Refining a minibinder against SmaPI

The starting design is a 94-residue minibinder that lays a beta sheet and its adjoining loops against SmaPI, a protein from Serratia.

Target sequence: MASSLVLPSAQSLAGEWQVARGDTQCRVALRADKQPAANGYQLQDEQQCLQTLLTAPAAGWRPAPDGIALLQADGATLAFFSRDGDVYRHRIGDEDGLTLKALD

Starting binder sequence: SLKVEGILTFIMPAKADDGSPLRVIIDLFKDKDGKVFFLLEIYLKPDDPDEAIAFFYDASKEENRKILEKFGIKLDKDLNVVEVKPGIKVLLNQ

Structure prediction before any mutation:
């Protein structure tokens, strides 16, 4: 059964976040400023770190139901993280171990 | 046909009942347990990510696959993409 879901606001999720797998950690900023090319919001990854954890560079993000999506520059979804307590866990593919956690 | 191995993103224009332009984004993906879902996001203003209505569907249910077909995307019984209507932008992640 499908249900209509309320998305969290970008303002409520904006801030500093950590994307991690094993010993590798990337600190990124999820901004509430819009990223029209990706149909989402701006993501700052100054160290260009996320491409070591994902299949492509992340250029944007958007809220998702109970989650957060990271986006390529063209709007393709790179990763979808679902909330699991204080941590958001990547839910796609086999075993991944990829997590997203707010840093403040 | 196209298997759902990572995330498939479909982007298309649409119109509301009053003719106002919308943007529809559908993410079709397989979760860690092998179940296929799609996230349907309808943007009430095409260039404004702030105003969206979201629906989350289990693709294993025929009634949900029919919804996807109304947007021009057909899945077979194995949940592979077998048809995409012309004019839909398809973006692959893996």
């Amino acid at each position: 059964m499908a249900s209509s879901l309320v998305l969290p606001s970008a303002q409520s999720l904006a801030g500093e976040w950590q994307v991690a797998r094993g010993d590798t950690q990337c600190r990124v900023a999820l901004r509430a400023d819009k990223q029209p090319a990706a149909n989402g919001y701006q993501l700052q990854d100054e160290q260009q770190c996320l491409q070591t954890l994902l299949t492509a560079p992340a250029a944007g993000w958007r809220p998702a139901p109970d989650g957060i999506a990271l986006l390529q520059a063209d709007g393709a979804t790179l990763a979808f993280f679902s909330r699991d307590g204080d941590v958001y866990r990547h839910r796609i593919g086999d075993e991944d171990g990829l997590t997203l956690k707010a840093l403040d | 046909s196209l298997k759902v191995e990572g995330i498939l993103t479909f982007i298309m224009p649409a119109k509301a009942d009053d003719g106002s332009p919308l943007r529809v984004i559908i993410d079709l993906f397989k979760d860690k347990d092998g179940k296929v879902f799609f996230l349907l996001e309808i943007y009430l203003k095409p260039d404004d990510p702030d105003e969206a209505i979201a629906f989350f569907y289990d693709a294993s249910k025929e009634e949900n696959r029919k919804i996807l077909e109304k947007f021009g995307i057909k899945l077979d019984k194995d949940l592979n993409v077998v048809e995409v209507k012309p004019g839909i932008k398809v973006l692959l992640n893996q």

The binder's Ile7, Phe29 and Leu39 cover a nonpolar patch around target Pro65, Phe80 and Ile92, while its Asp27 and Glu41 form salt bridges with target Arg62. A binder loop reaches target Lys34 and Tyr41, and the following strand runs alongside the target's N-terminus. All structures and binding effects described here are inferred by computation, not observed in experiments.

Round 1 changes binder aspartate 48 to glutamate, at a loop position that forms a salt bridge with target Lys34. Predicted affinity is higher, and the mutation is kept. The bridge persists, and binder Tyr43 gains a hydrogen bond to target Arg62. The longer side chain may let the loop settle while keeping the charges paired.

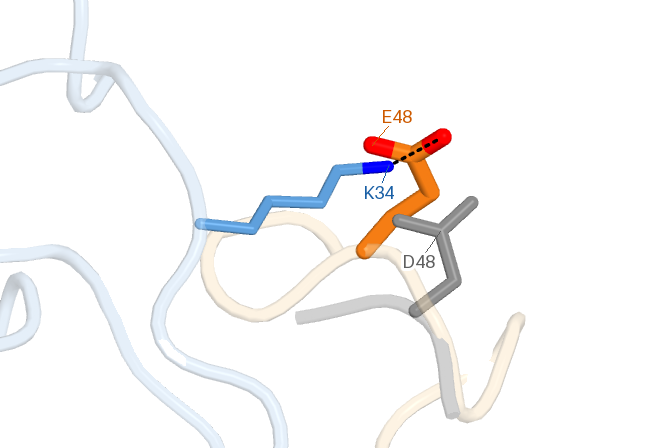
Binder aspartate 48 to glutamate beside target Lys34, with the old side chain gray, the new one orange and the target blue. In every panel, a dashed line is a polar contact in that particular model; a bond that most other predictions lack is treated as absent in the text.

Round 2 mutates binder leucine 39 to phenylalanine, where the sheet rests on target Pro65 and Phe80. This variant is predicted to bind more weakly than the best design so far and is dropped. The ring meets the same partners, so the contacts leave the loss unexplained.

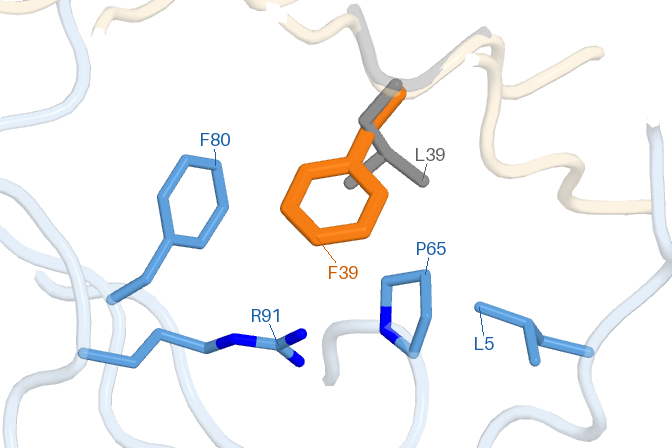
Binder leucine 39 to phenylalanine, with target Leu5, Pro65, Phe80 and Arg91.

Round 3 combines binder lysine 32 to isoleucine, aspartate 50 to threonine and glutamine 94 to lysine. Lys32 grazes target Arg91 and Gly93, Gln94 has no lasting partner, and Asp50 nestles among target Ser9, Ala10, Tyr41 and Pro63. Predicted binding is reduced, and the set is discarded. Binder Ile32 gains a backbone hydrogen bond with target Arg91, but Thr50 loses the aspartate's hold on the target. That loss is a plausible cause, though the mutations are not separated.

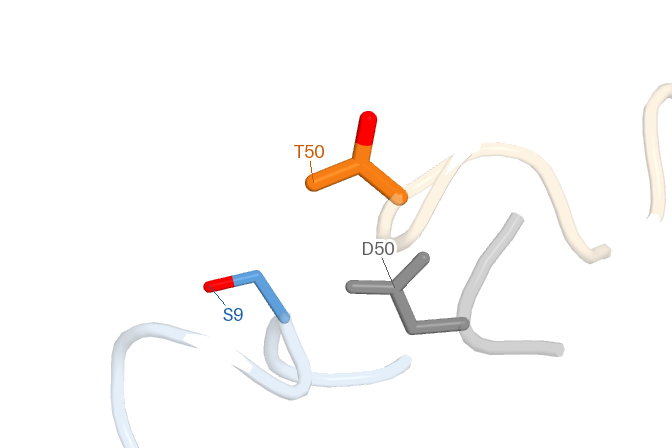
Binder aspartate 50 to threonine near target Ser9, with the old binder overlaid on the new pose.

Round 4 takes binder isoleucine 25 to arginine, at a strand position lying against target Arg62. Predicted binding is improved, making this the best design so far. Binder Arg25 hydrogen bonds to target Thr77 and the backbone of target Ala38 and Gly75. These bonds probably outweigh the cost of bringing a positive charge close to Arg62.

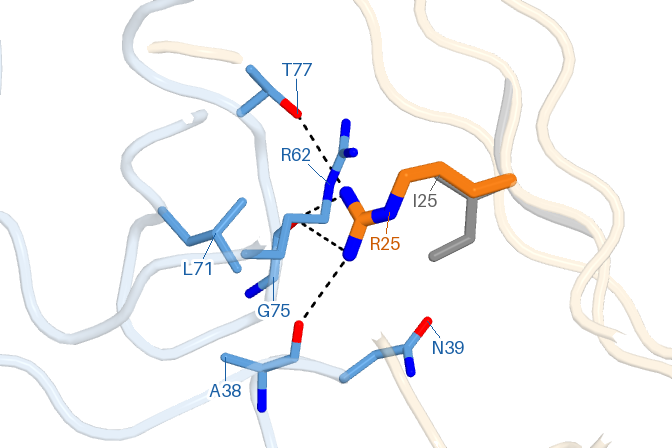
Binder isoleucine 25 to arginine, with target Ala38, Arg62, Gly75 and Thr77.

Round 5 repeats binder leucine 39 to phenylalanine with Arg25 now present and the leucine still touching target Pro65 and Phe80. Predicted affinity is lower, so leucine stays. The partners again do not change; perhaps a rigid ring fits this space less comfortably than a branched chain.

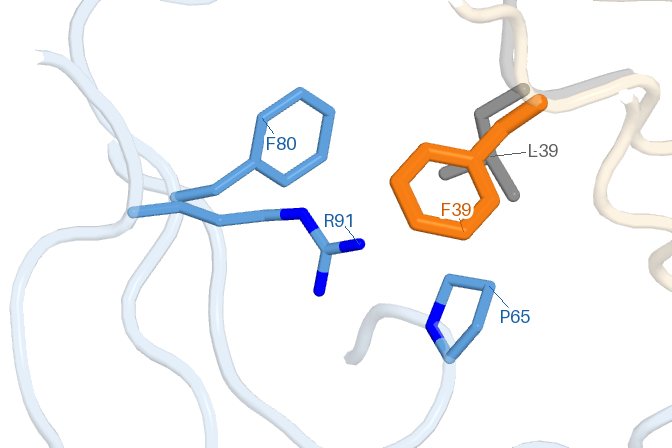
Binder leucine 39 to phenylalanine, with target Pro65, Phe80 and Arg91.

Round 6 changes binder isoleucine 7 to leucine, where the first strand meets target Thr77, Phe80 and Ile92. By the model, the variant is less likely to bind, and it is set aside. Leucine still reaches Thr77 and Ile92 but misses Phe80. Since the side chains are isomers, the position of the branch appears to matter.

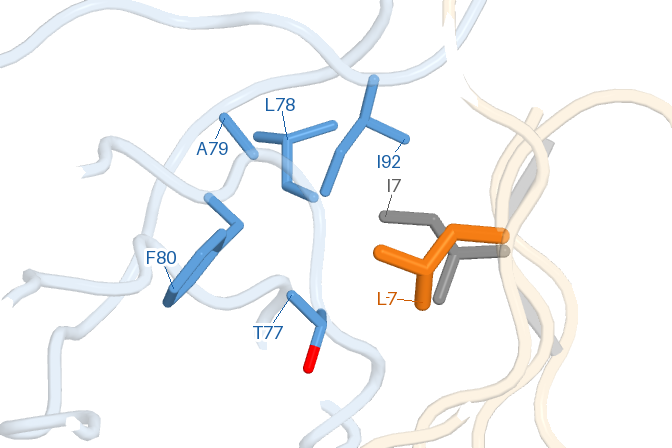
Binder isoleucine 7 to leucine, with target Thr77, Phe80 and Ile92.

Round 7 mutates binder phenylalanine 55 to tyrosine, adding a hydroxyl to a ring that leans on target Ser4. Predicted binding is essentially unchanged, and phenylalanine remains. Tyrosine also touches target Ser3, but binder Asn93 loses hydrogen bonds to target Thr55 and Leu78, which may offset the gain.

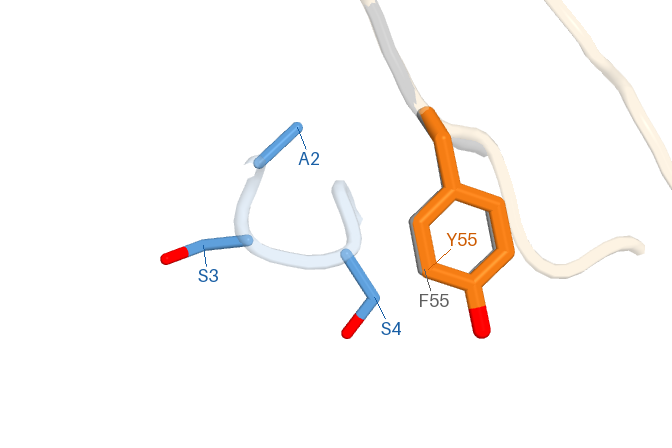
Binder phenylalanine 55 to tyrosine, with target Ala2, Ser3 and Ser4.

Round 8 changes binder phenylalanine 56 to isoleucine, replacing a residue that only brushes target Ala2. Predicted affinity is about the same, and the mutation is not kept. Isoleucine settles against target Leu5, while binder Asn93 lets go of target Thr55 and Leu78. Gains and losses may again cancel.

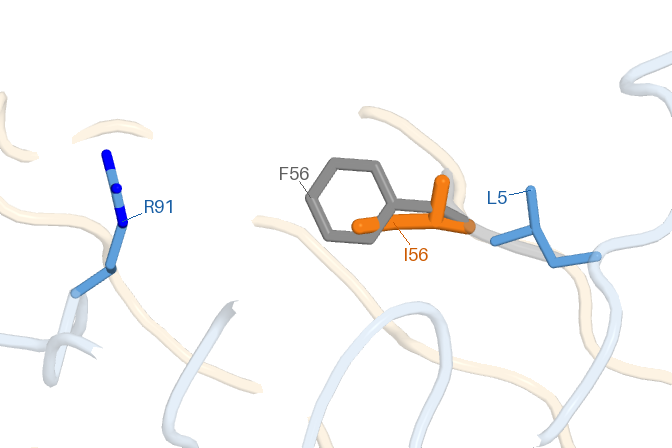
Binder phenylalanine 56 to isoleucine, with target Leu5 and Arg91.

Round 9 takes binder glutamate 48 to lysine, at the salt bridge with target Lys34. The variant is predicted to bind more weakly, so glutamate stays. The bridge disappears, and binder Asp50 loses some contact with target Ala10 and Tyr41. Repulsion between the lysines probably loosens the loop.

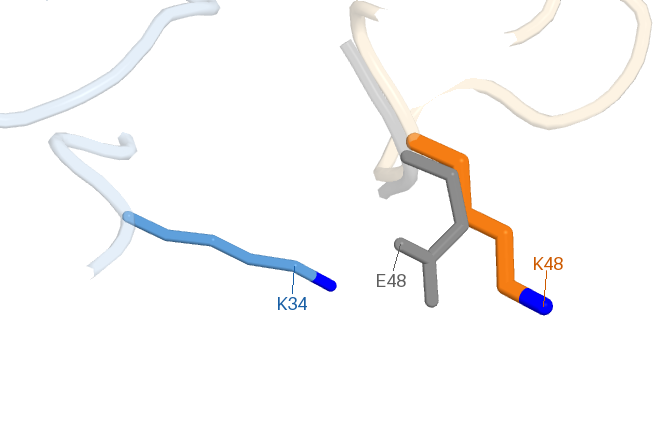
Binder glutamate 48 to lysine, with target Lys34.

Round 10 mutates binder alanine 54 to leucine. The alanine touches target Pro65 and shares a backbone hydrogen bond with target Leu5. The modelled interface deteriorates sharply, and alanine is retained. Leucine reaches target Leu7 as well as Pro65, but the backbone bond is gone. Its bulk likely pries the main chains apart.

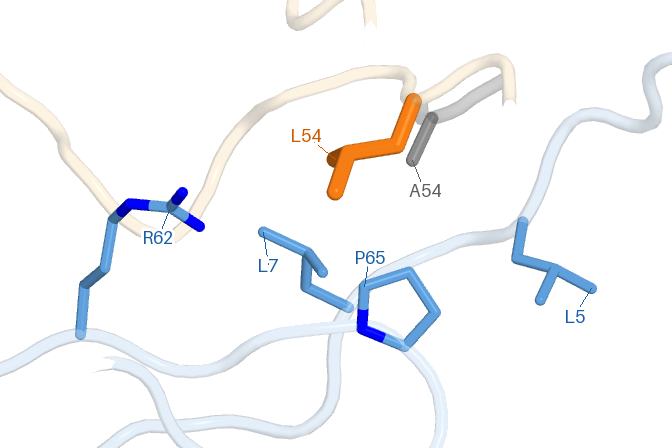
Binder alanine 54 to leucine, with target Leu5, Leu7, Arg62 and Pro65.

Round 11 changes binder proline 49 to glutamate, where the loop lies over target Asn39, Gly40 and Tyr41. Predicted affinity is much lower, and the mutation is dropped. Glutamate keeps those neighbours, but binder Asp50 loses its packing against target Ser9 and Ala10. Another negative charge in an already acidic loop may distort it.

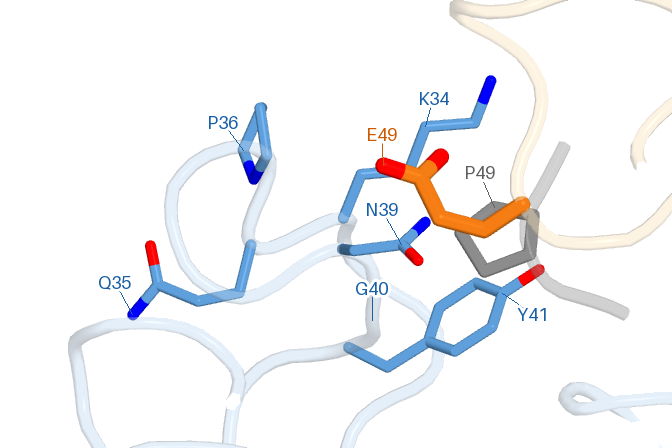
Binder proline 49 to glutamate, with target Lys34, Asn39, Gly40 and Tyr41.

Round 12 takes binder aspartate 50 to glutamate. The aspartate touches target Ser9 and Pro63 and hydrogen bonds to target Tyr41 and the Ala10 backbone. Predicted binding is greatly reduced, so aspartate stays. Glutamate keeps the bonds to Tyr41 but leaves Ser9, Ala10 and Pro63. The extra methylene that suits position 48 seems too much for this niche.

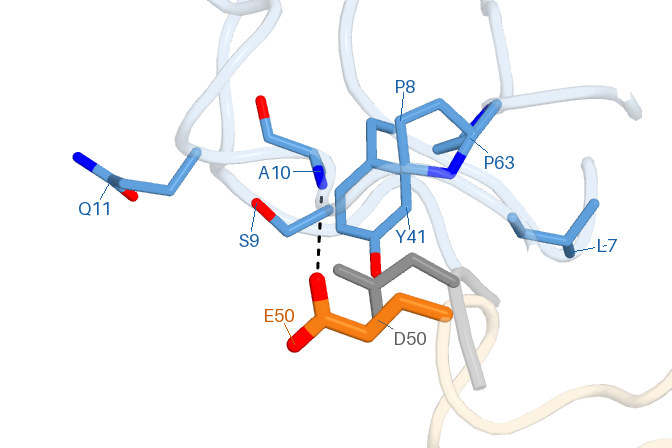
Binder aspartate 50 to glutamate, with target Ser9, Ala10, Tyr41 and Pro63.

Round 13 mutates binder aspartate 50 to tyrosine, starting from those same contacts. The model finds this variant far less likely to bind, and it is discarded. Tyrosine lies against target Lys34 and Tyr41 without the bond to Ala10, and binder Pro49 slips off target Gly40 and Tyr41. The ring probably cannot enter the niche and displaces the loop.

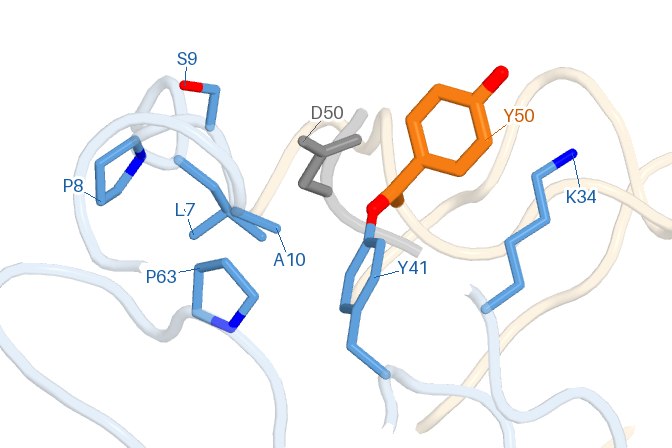
Binder aspartate 50 to tyrosine, with target Ala10, Lys34, Tyr41 and Pro63.

Round 14 combines binder arginine 25 to isoleucine, leucine 39 to phenylalanine and isoleucine 53 to glutamate. Arg25 bonds to target Ala38, Gly75 and Thr77, Leu39 sits on target Pro65 and Phe80, and Ile53 skims target Ser4 and Leu5. Predicted affinity is far lower, and none is kept. Ile25 trades the hydrogen bonds for contact with target Asn39, Phe39 retains the leucine's partners, and Glu53 has no stable partner. Earlier rounds count against the first two mutations, but the share due to Glu53 is unknown.

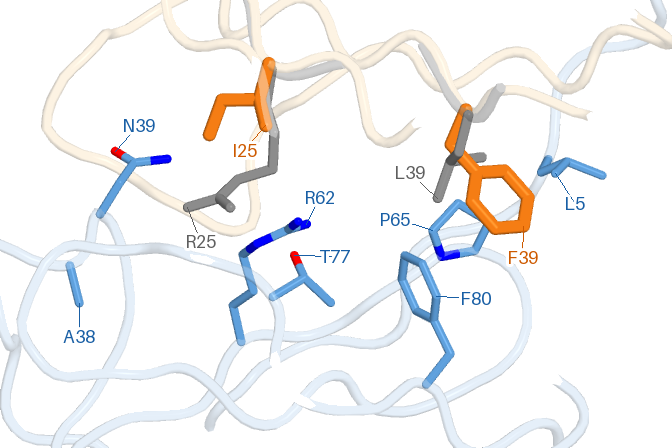
Binder arginine 25 to isoleucine and leucine 39 to phenylalanine, with target Asn39, Arg62, Pro65 and Phe80.

Round 15 changes binder proline 49 to histidine, over target Asn39, Gly40 and Tyr41. Predicted binding holds roughly level, and proline stays. Histidine preserves those contacts and adds a hydrogen bond from its backbone to Tyr41, while binder Arg25 loses its bond to target Ala38. Proline itself thus seems dispensable, suggesting that charge is the difficulty with glutamate here.

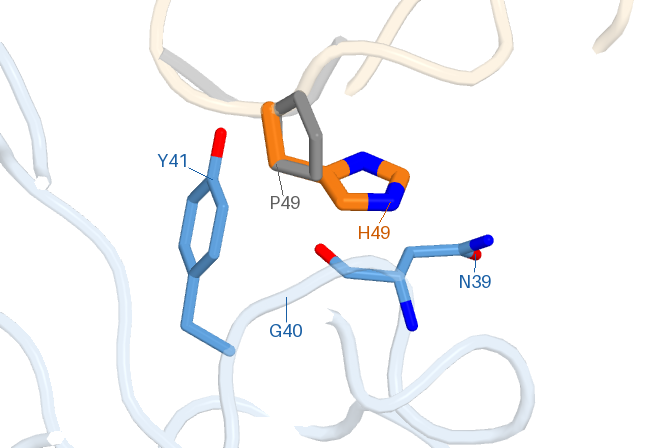
Binder proline 49 to histidine, with target Asn39, Gly40 and Tyr41.

Round 16 mutates binder aspartate 47 to threonine, at a residue whose backbone hydrogen bonds to target Lys34. There is little change in predicted affinity, and aspartate remains. Threonine makes the same bond, probably because a main-chain contact asks little of the side chain here.

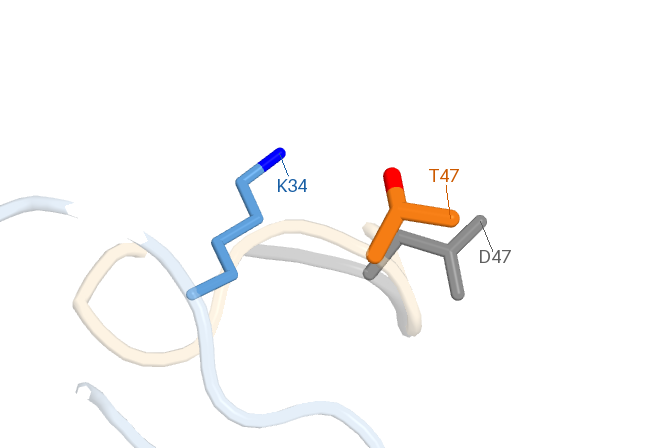
Binder aspartate 47 to threonine, with target Lys34.

Round 17 combines binder aspartate 17 to glutamate, arginine 25 to isoleucine and glutamate 41 to methionine. Asp17 has no regular target partner, Arg25 makes its hydrogen bonds close to target Arg62, and Glu41 forms a salt bridge with Arg62. The variant is predicted to bind more tightly, and all three mutations are kept. Glu17 stays out of the interface, Ile25 rests against target Asn39 and Arg62, and Met41 only just reaches Arg62. Binder Asp27 also loses its bridge to that arginine. The contacts do not readily explain the gain. Burying charges costs them their water, so removing Arg25 and Glu41 together may help, but no single mutation can be credited.

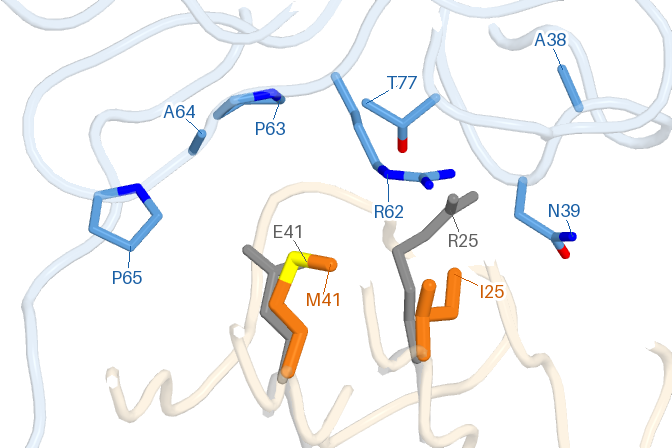
Binder arginine 25 to isoleucine and glutamate 41 to methionine, with target Asn39, Arg62, Pro65 and Thr77.

The round 17 design is the best overall, with a confidently modelled interface and much higher predicted affinity than the start. Because position 25 returns to isoleucine, the binder differs from the start only at Glu17, Met41 and Glu48.

Final binder sequence: SLKVEGILTFIMPAKAEDGSPLRVIIDLFKDKDGKVFFLLMIYLKPDEPDEAIAFFYDASKEENRKILEKFGIKLDKDLNVVEVKPGIKVLLNQ

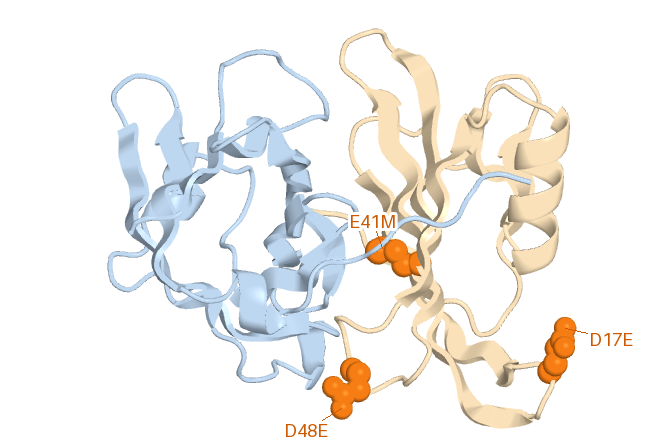
The final complex, with the target pale blue, the binder pale orange and side chains that differ from the start as orange spheres.

Against SmaPI, the predictions favor a closely fitted binder loop, with glutamate at 48 to pair with target Lys34 and aspartate at 50 to fit between target Ala10 and Tyr41. Proline or histidine serves at 49. On the sheet, they favor a small residue at 54, preserving the backbone bond to target Leu5, and isoleucine at 7 and leucine at 39 for the patch around target Phe80. Near target Arg62, binder Arg25 is preferred while Glu41 is present, but the nonpolar pair Ile25 and Met41, tested together with Glu17, fares better still. Binder positions 47, 55 and 56 tolerate the replacements tried. The predictions argue against a positive charge at 48, an acid at 49, larger side chains at 50 or 54, and an aromatic ring at 39.